# Minibinder variants against dTDP-4-dehydrorhamnose 3,5-epimerase

The starting design is a 63-residue minibinder that lays two helices and an N-terminal loop against a surface, made mostly of loops, on bacterial dTDP-4-dehydrorhamnose 3,5-epimerase.

Target sequence: MPLNITRHDLQGVLTVTPVRHADARGFFSETWNAAQFAAHGIRTDFVQDNQSLSRDAGVLRGLHYQAPPAAQAKLVRVLRGAVLDVVVDIRRGSPTFGQHVKVELSAANWAQIYVPEGFAHGLLSLEPDTEVLYKVSAHYAPAQDAGIAWDDPALGIDWGWPAERLILSEKDRHHPRLADITSPFVFDPEPVG

Starting design: MPRYNPNFPFMLNQFKDFPAEELIKISERHLAALRRMGKASPEEIEEVAEAFDRLIEETAARE

Predicted complex (target, then binder):
Amino acid sequence: MPLNITRHDLQGVLTVTPVRHADARGFFSETWNAAQFAAHGIRTDFVQDNQSLSRDAGVLRGLHYQAPPAAQAKLVRVLRGAVLDVVVDIRRGSPTFGQHVKVELSAANWAQIYVPEGFAHGLLSLEPDTEVLYKVSAHYAPAQDAGIAWDDPALGIDWGWPAERLILSEKDRHHPRLADITSPFVFDPEPVG
Amino acid sequence: MPRYNPNFPFMLNQFKDFPAEELIKISERHLAALRRMGKASPEEIEEVAEAFDRLIEETAARE
């Protein structure tokens, strides 16, 4: 089955839209198929699936990463509702270091975002009762779990939501700015895929 | 393409551990990307180039 692929200017970040086969009962879709994704350069061995429910619109989770040796690639999709998905390049030496992309993911558009290791990731629920499922390439490792500030002025992320109406965990309110950390990731100009 | 980040030169300290020869290659790739994408002004591109040149010179002096 073909995938619809959009490449982003952040090297390695892809938007992926699987086909939905519809009939009178509803639809069928292969939302993950290792051989199909590998044919498009996504050869990640995913080991854990996570699901979240954000009851309100305006829930912001991020900007998260896991440091080596538990670095994560992610494949993120929306089961219900919509999110604004934001990825920030934190790979030292990258031509796009400190730049970000924003992609709307929804149940309606059926888009997924593939986030390689070396990116900080966040999402903002755009609708109530938004459900996200995402695959990761390494298990949750609390000692390596980290983040950068969602509102870091140096990143220039426009979330499209008044800051006073955002809902965040205490942890996500208090991440350091990118300039105040040394990123553990180094850009590879010749990636394997 | 994401908007050019005008604070990038202040983040270059994170690149200080690369060898000078590698920093030259990184600078070339970064500046080429900025020119290709058209999201930065000529003044912003020159500021980045100067920041890389300073870092490369400082790094080479330590080697």

On the binder's first helix, F8, M11 and F15 gather around target F97, while Q14 hydrogen bonds to the backbone of target L178, I181 and S183. Binder F18 follows in the connecting loop, against target R92, G93 and V186. The second helix sets I26, R29, H30 and M37 against target G93, P189, P95 and D9, respectively. Near the N-terminus, binder P2 touches target H100 and V101, and binder N5 hydrogen bonds to the backbone of target G98 and A154.

All structures and effects are computed rather than measured, with each effect resting on how a structure prediction model rates the interface.

## M1N and M11I

The first mutant combines M1N with M11I, and the modelled interaction gets weaker. Binder M1 has no stable contact to lose, whereas M11 lies against target F97, A154 and L178. The mutant cannot be placed reliably, so its contacts are unknown. A branched isoleucine may fit this hydrophobic patch less well than a flexible methionine, though the two edits are not separated.

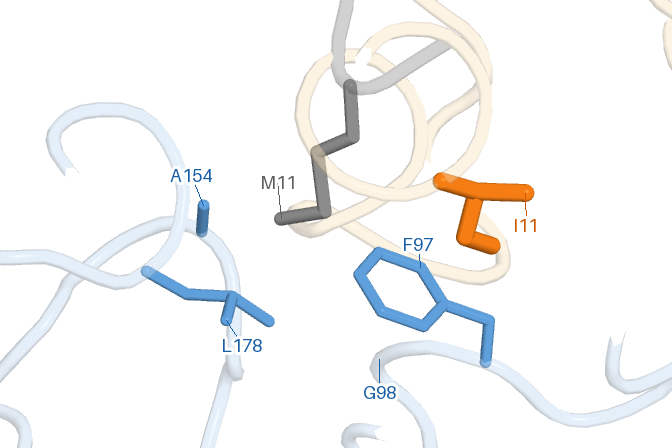
M11I laid onto the earlier pose near target F97, A154 and L178, with the old side chain gray, the new one orange and target residues blue. Each close-up shows one of several predicted models, with close polar atoms joined by dashes; only those that persist from model to model count as bonds in the text.

## M1E

M1E alone leaves the modelled interaction about the same. Neither methionine nor glutamate settles against the target from this end of the binder, which probably explains the tolerance for a new charge. The starting design remains the best so far.

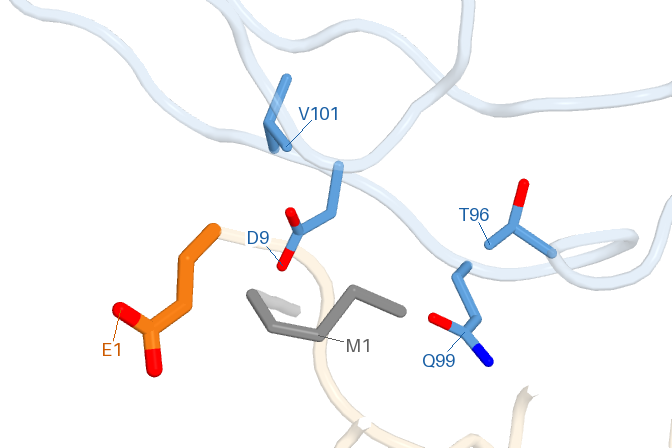
M1E with target D9, T96, Q99 and V101.

## P2R and F10I

With P2R and F10I together, the modelled interaction gets stronger. Arginine at binder position 2 gives up the proline's contacts with target H100 and V101 and finds no lasting replacement. On the first helix, I10 meets target A179, where F10 had no consistent partner. A compact hydrophobic side chain may suit that small alanine surface, but neither edit is tested alone. Both are carried forward.

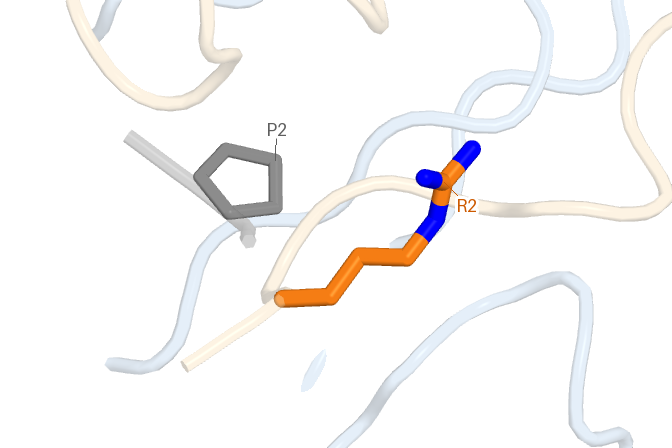
P2R, with the old binder laid onto the new pose and no target residue near enough to draw.

## F18D

F18D makes the modelled interaction much weaker. The phenylalanine in the binder's connecting loop covers target R92, G93 and V186, and the aspartate mutant has no dependable pose. Although an arginine is nearby, a carboxylate may be costly to strip of water beside the valine and the glycine backbone.

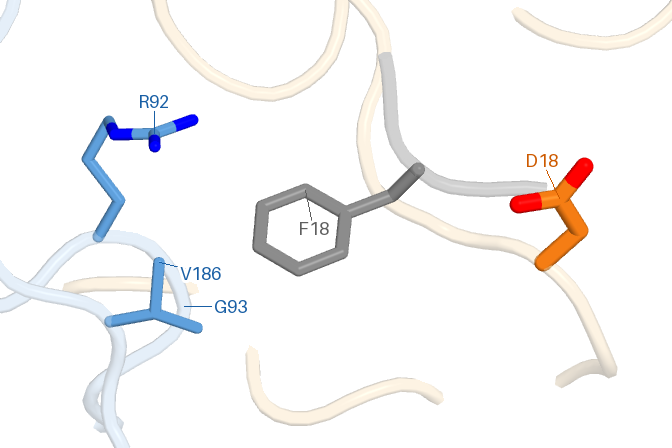
F18D laid onto the earlier pose, with target R92, G93 and V186.

## I10E and Q14Y

Pairing I10E with Q14Y weakens the modelled interaction sharply. In the best design so far, I10 touches target A179, and Q14 hydrogen bonds to the backbone of target L178, I181 and S183. The mutant's placement is uncertain. Tyrosine probably cannot reproduce the bonding geometry of the glutamine amide, and glutamate brings charge to a nonpolar contact, so either edit could contribute.

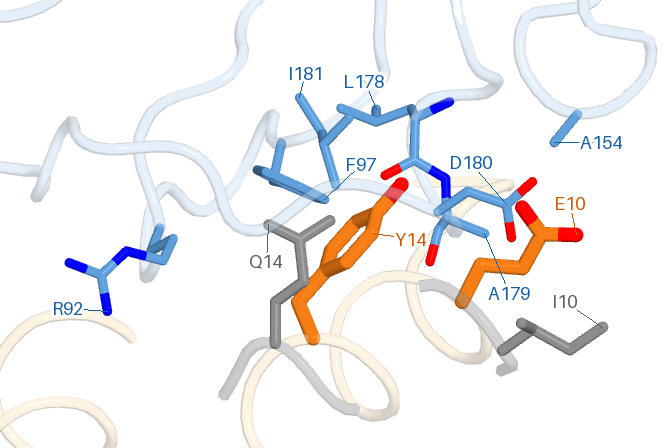
Q14Y and I10E among target R92, F97, L178, A179 and I181.

## F15W

The modelled interaction is weaker with F15W. Tryptophan on the binder's first helix meets the same target residues as phenylalanine: R92, G93 and F97. Next door, however, binder Q14 loses its close fit against target I181 and T182. The larger ring may be accommodated at its neighbour's expense.

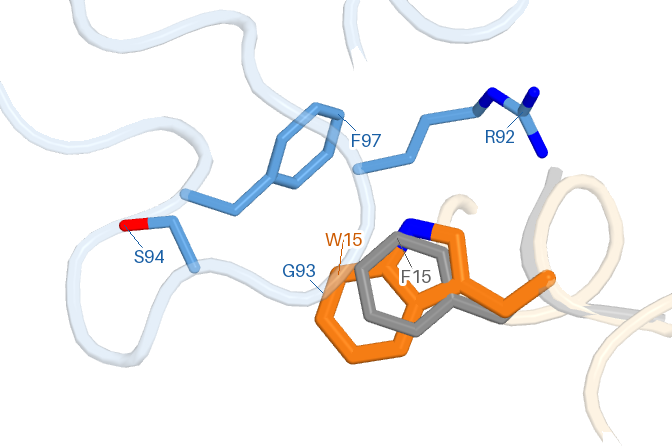
F15W beside target R92, G93, S94 and F97.

## Q14D and A33Q

Q14D and A33Q give a much weaker modelled interaction. No trustworthy pose emerges, leaving only the old contacts to reason from. Aspartate is shorter than binder Q14 and lacks its side-chain hydrogen bond donor, so it is unlikely to engage the target backbone in the same way. On the second helix, A33 sits against target P95, where glutamine could also be too large.

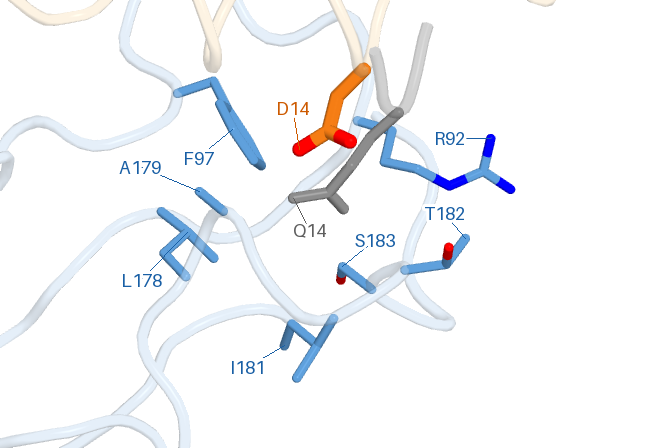
Q14D with target R92, L178, I181, T182 and S183.

## I24R

With I24R, the modelled interaction becomes much stronger. This position on the binder's second helix makes no persistent target contact before or after the edit, but the pose shifts. Binder Y4 now rests on target P95, and binder N5 hydrogen bonds to the backbone of target P95 and F97. Binder M11 leaves target A154, L178 and A179.

Direct contacts do not explain how the arginine brings this about; it may favor a different seating of the binder indirectly. I24R joins P2R and F10I in the best design so far.

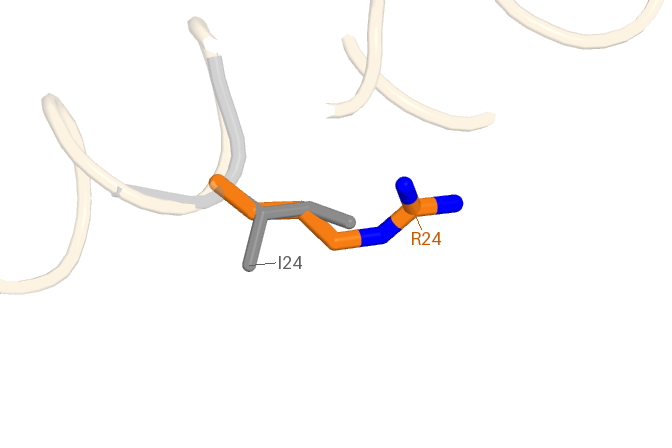
I24R, with the old binder laid onto the new pose and no target residue within drawing range.

## N5S and Q14L

The modelled interaction weakens greatly under N5S and Q14L. Both edits remove binder amides that bond to the target backbone, N5 at P95 and F97, and Q14 at L178, I181 and S183. The prediction does not settle on a pose. Serine may be too short to reach, and leucine's side chain cannot hydrogen bond, but their shares of the loss are unknown.

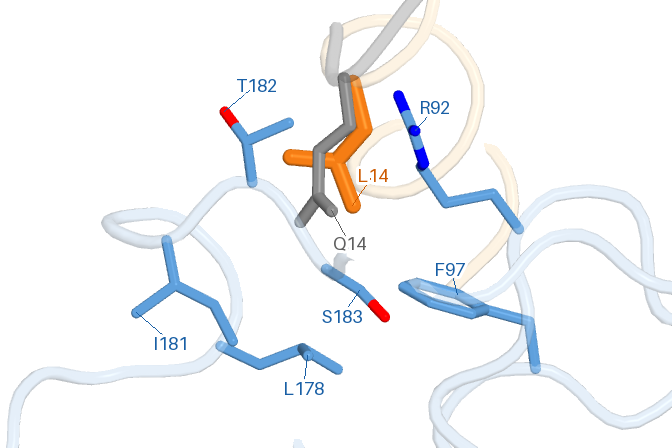
Q14L amid target R92, F97, L178, I181 and S183.

## R29H

R29H has little effect on the modelled interaction. Histidine on the second helix leans on target P189 just as arginine does, suggesting that this contact does not need arginine's charge. A salt bridge appears between binder D17 and target R92 without a net benefit, and R29 stays.

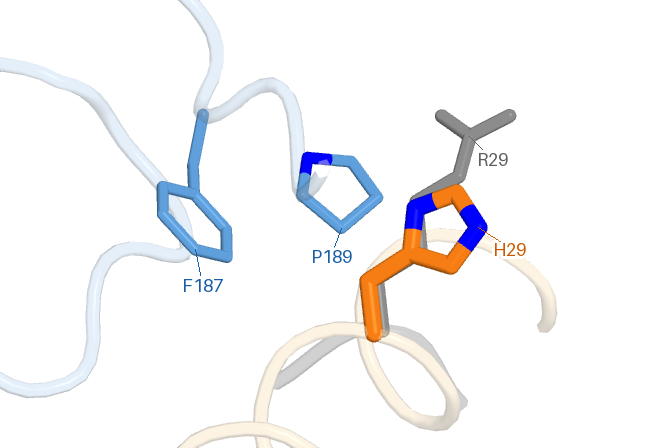
R29H next to target F187 and P189.

## Y4V and Q14F

Combining Y4V and Q14F leaves the modelled interaction far weaker. Valine loses the tyrosine's contact with target P95. Binder F14 lies against target R92, F97 and I181, but the glutamine's hydrogen bonds are gone. Binder I10 also parts from target L178, and binder I26 from target V186. Nonpolar contact seems a poor substitute for those bonds, although Y4V may add to the loss.

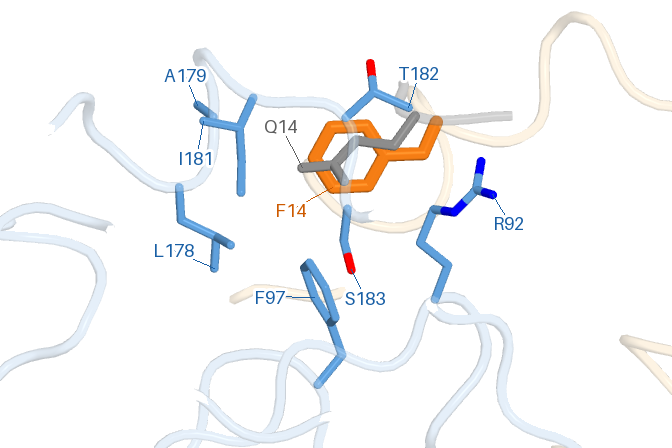
Q14F with target R92, F97, L178, I181 and S183.

## N5Y

A much weaker modelled interaction follows from N5Y. The asparagine in the binder's N-terminal loop bonds to the backbone of target P95 and F97 and touches Q99; tyrosine bonds to the backbone of S94 instead. Binder Y4 and H30 both lose their packing against target P95, and binder I26 leaves target V186. The bulky ring appears to unsettle an arrangement that a short amide supports.

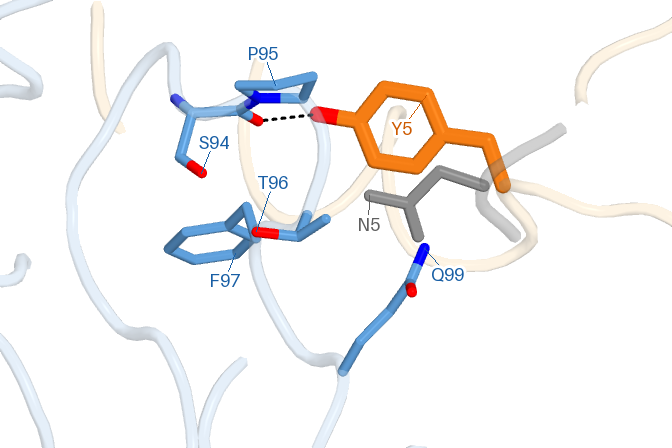
N5Y along target S94, P95, T96, F97 and Q99.

## L34Y

L34Y weakens the modelled interaction. Leucine on the second helix only grazes target P95, while tyrosine makes fuller contact. At the same time, binder H30 stops packing against that proline and binder Y4 moves from it to target T96. The new ring seems to compete for a surface that other binder residues already use.

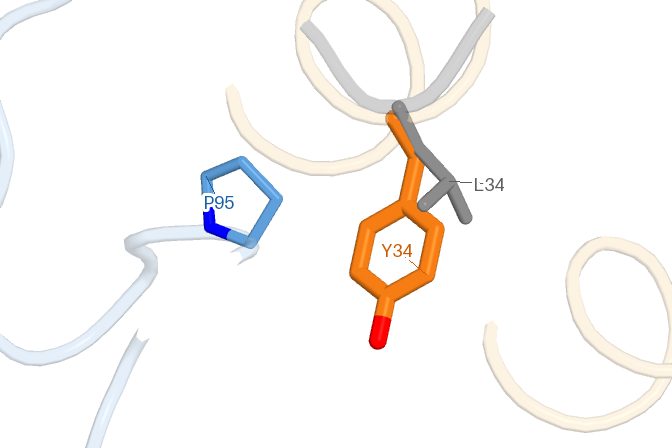
L34Y and target P95.

## M11V and M37E

For M11V with M37E, the modelled interaction is much weaker. Binder M11 lies against target R92, G93 and F97, whereas V11, in a shifted pose, meets F97, L178 and A179. Binder M37 touches target P95 and T96, while E37 ends up near target D9, which is also negative.

Binder Y4 loses target P95, and binder N5 trades its bonds to target P95 and F97 for one to A154. New contacts from binder N7 to target P153 and A154 do not make up the difference. Shorter reach and charge repulsion are both plausible causes.

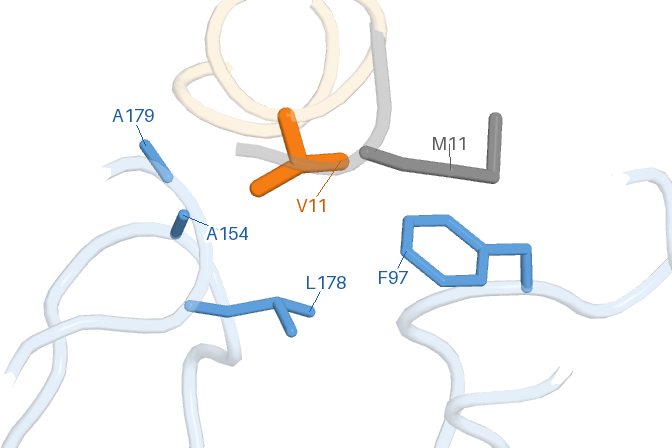
M11V near target F97, A154, L178 and A179, with the old binder laid onto the new pose.

## F15L and F18A

Together, F15L and F18A strengthen the modelled interaction. Binder L15 keeps the contact with target R92 but not G93, and A18 gives up the phenylalanine's contacts with target R92 and V186. These losses do not explain the gain. Given F15W, less bulk beside binder Q14 may help, though neither edit is isolated. The ring at position 18 is dispensable here, which suggests that F18D suffers from what aspartate introduces. Both edits enter the best design so far.

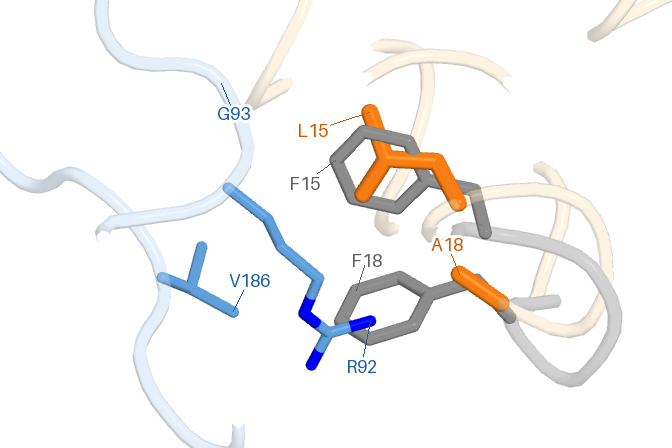
F15L and F18A with target R92, G93 and V186.

## N7I and Q14K

N7I plus Q14K makes the modelled interaction far weaker. Binder I7 still touches target F97 and G98 but lacks the asparagine's bonds to the backbone of G98 and A154. Binder K14 bonds to the backbone of target A179 and I181, losing L178 and S183. Binder Y4 and N5 also lose their hold on target P95, which binder L34 now meets. The loss of either amide, or both, may be responsible.

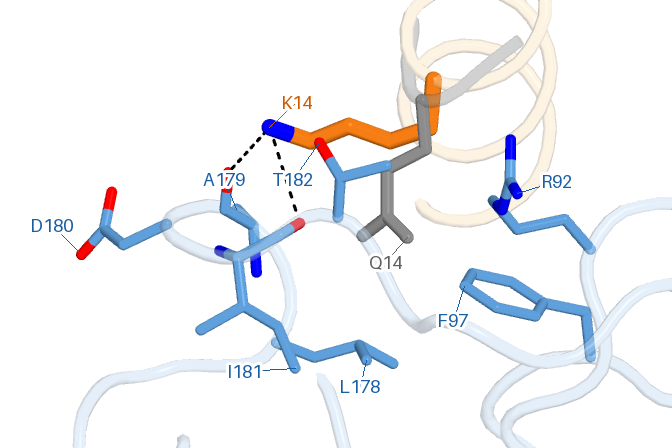
Q14K among target R92, L178, A179, I181 and T182.

## L34V

The modelled interaction is essentially unchanged by L34V. Valine sits against target P95, which leucine only brushes, while binder H30 loses its packing there. The exchange may roughly cancel, with less disturbance than the larger tyrosine causes. L34 is retained.

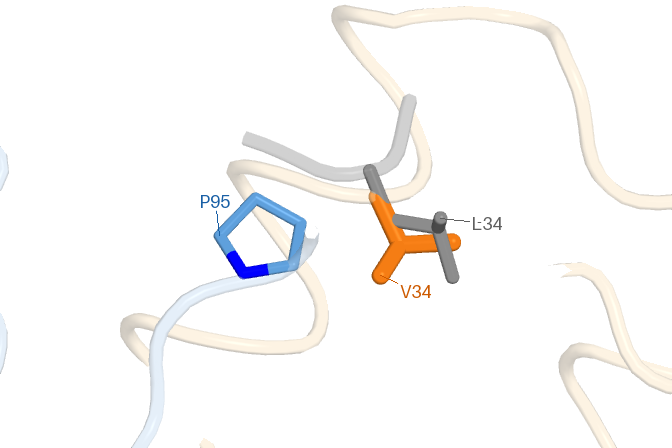
L34V beside target P95.

## The final design

The best design overall carries P2R, F10I, F15L, F18A and I24R. Its modelled interaction is much stronger than that of the starting design, and its interface is predicted with confidence.

Final sequence: MRRYNPNFPIMLNQLKDAPAEELRKISERHLAALRRMGKASPEEIEEVAEAFDRLIEETAARE

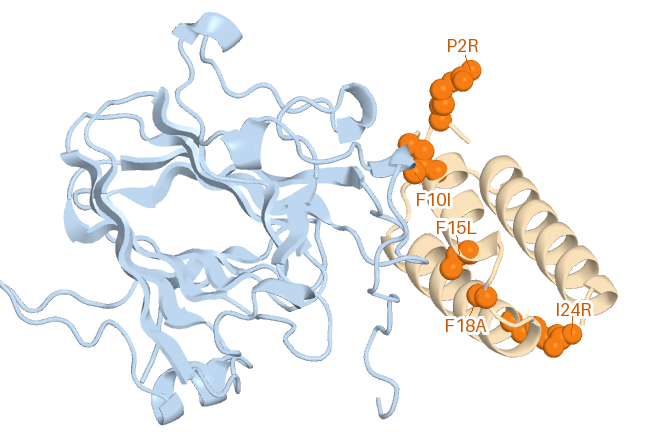
The final complex, with the target pale blue, the binder pale orange and side chains that differ from the start as orange spheres.

## What this target wants from a binder

The predictions favor amide side chains that hydrogen bond to the target's backbone. Binder Q14 reaches target L178, I181 and S183, N5 reaches P95 and F97, and N7 reaches G98 and A154. Every mutant replacing Q14 has a much weaker modelled interaction, though each includes a second edit. Of these amides, only N5 is tested alone.

Around them, the favored design places moderately sized hydrophobic side chains: I10 against target F97, L178 and A179, M11 against R92, G93 and F97, and L15 against R92. Binder Y4, H30, A33 and M37 surround target P95, and binder K39 forms a salt bridge with target D9. Alanine suffices at binder position 18 alongside L15, and arginine is favored at 24 despite having no direct partner.

The predictions argue against larger rings at binder positions 5, 15 and 34, aspartate at 18 and, less certainly, β-branched residues at 11 or negative charge near target D9. They favor keeping the backbone hydrogen bonds intact, with hydrophobic neighbours small enough to leave them undisturbed.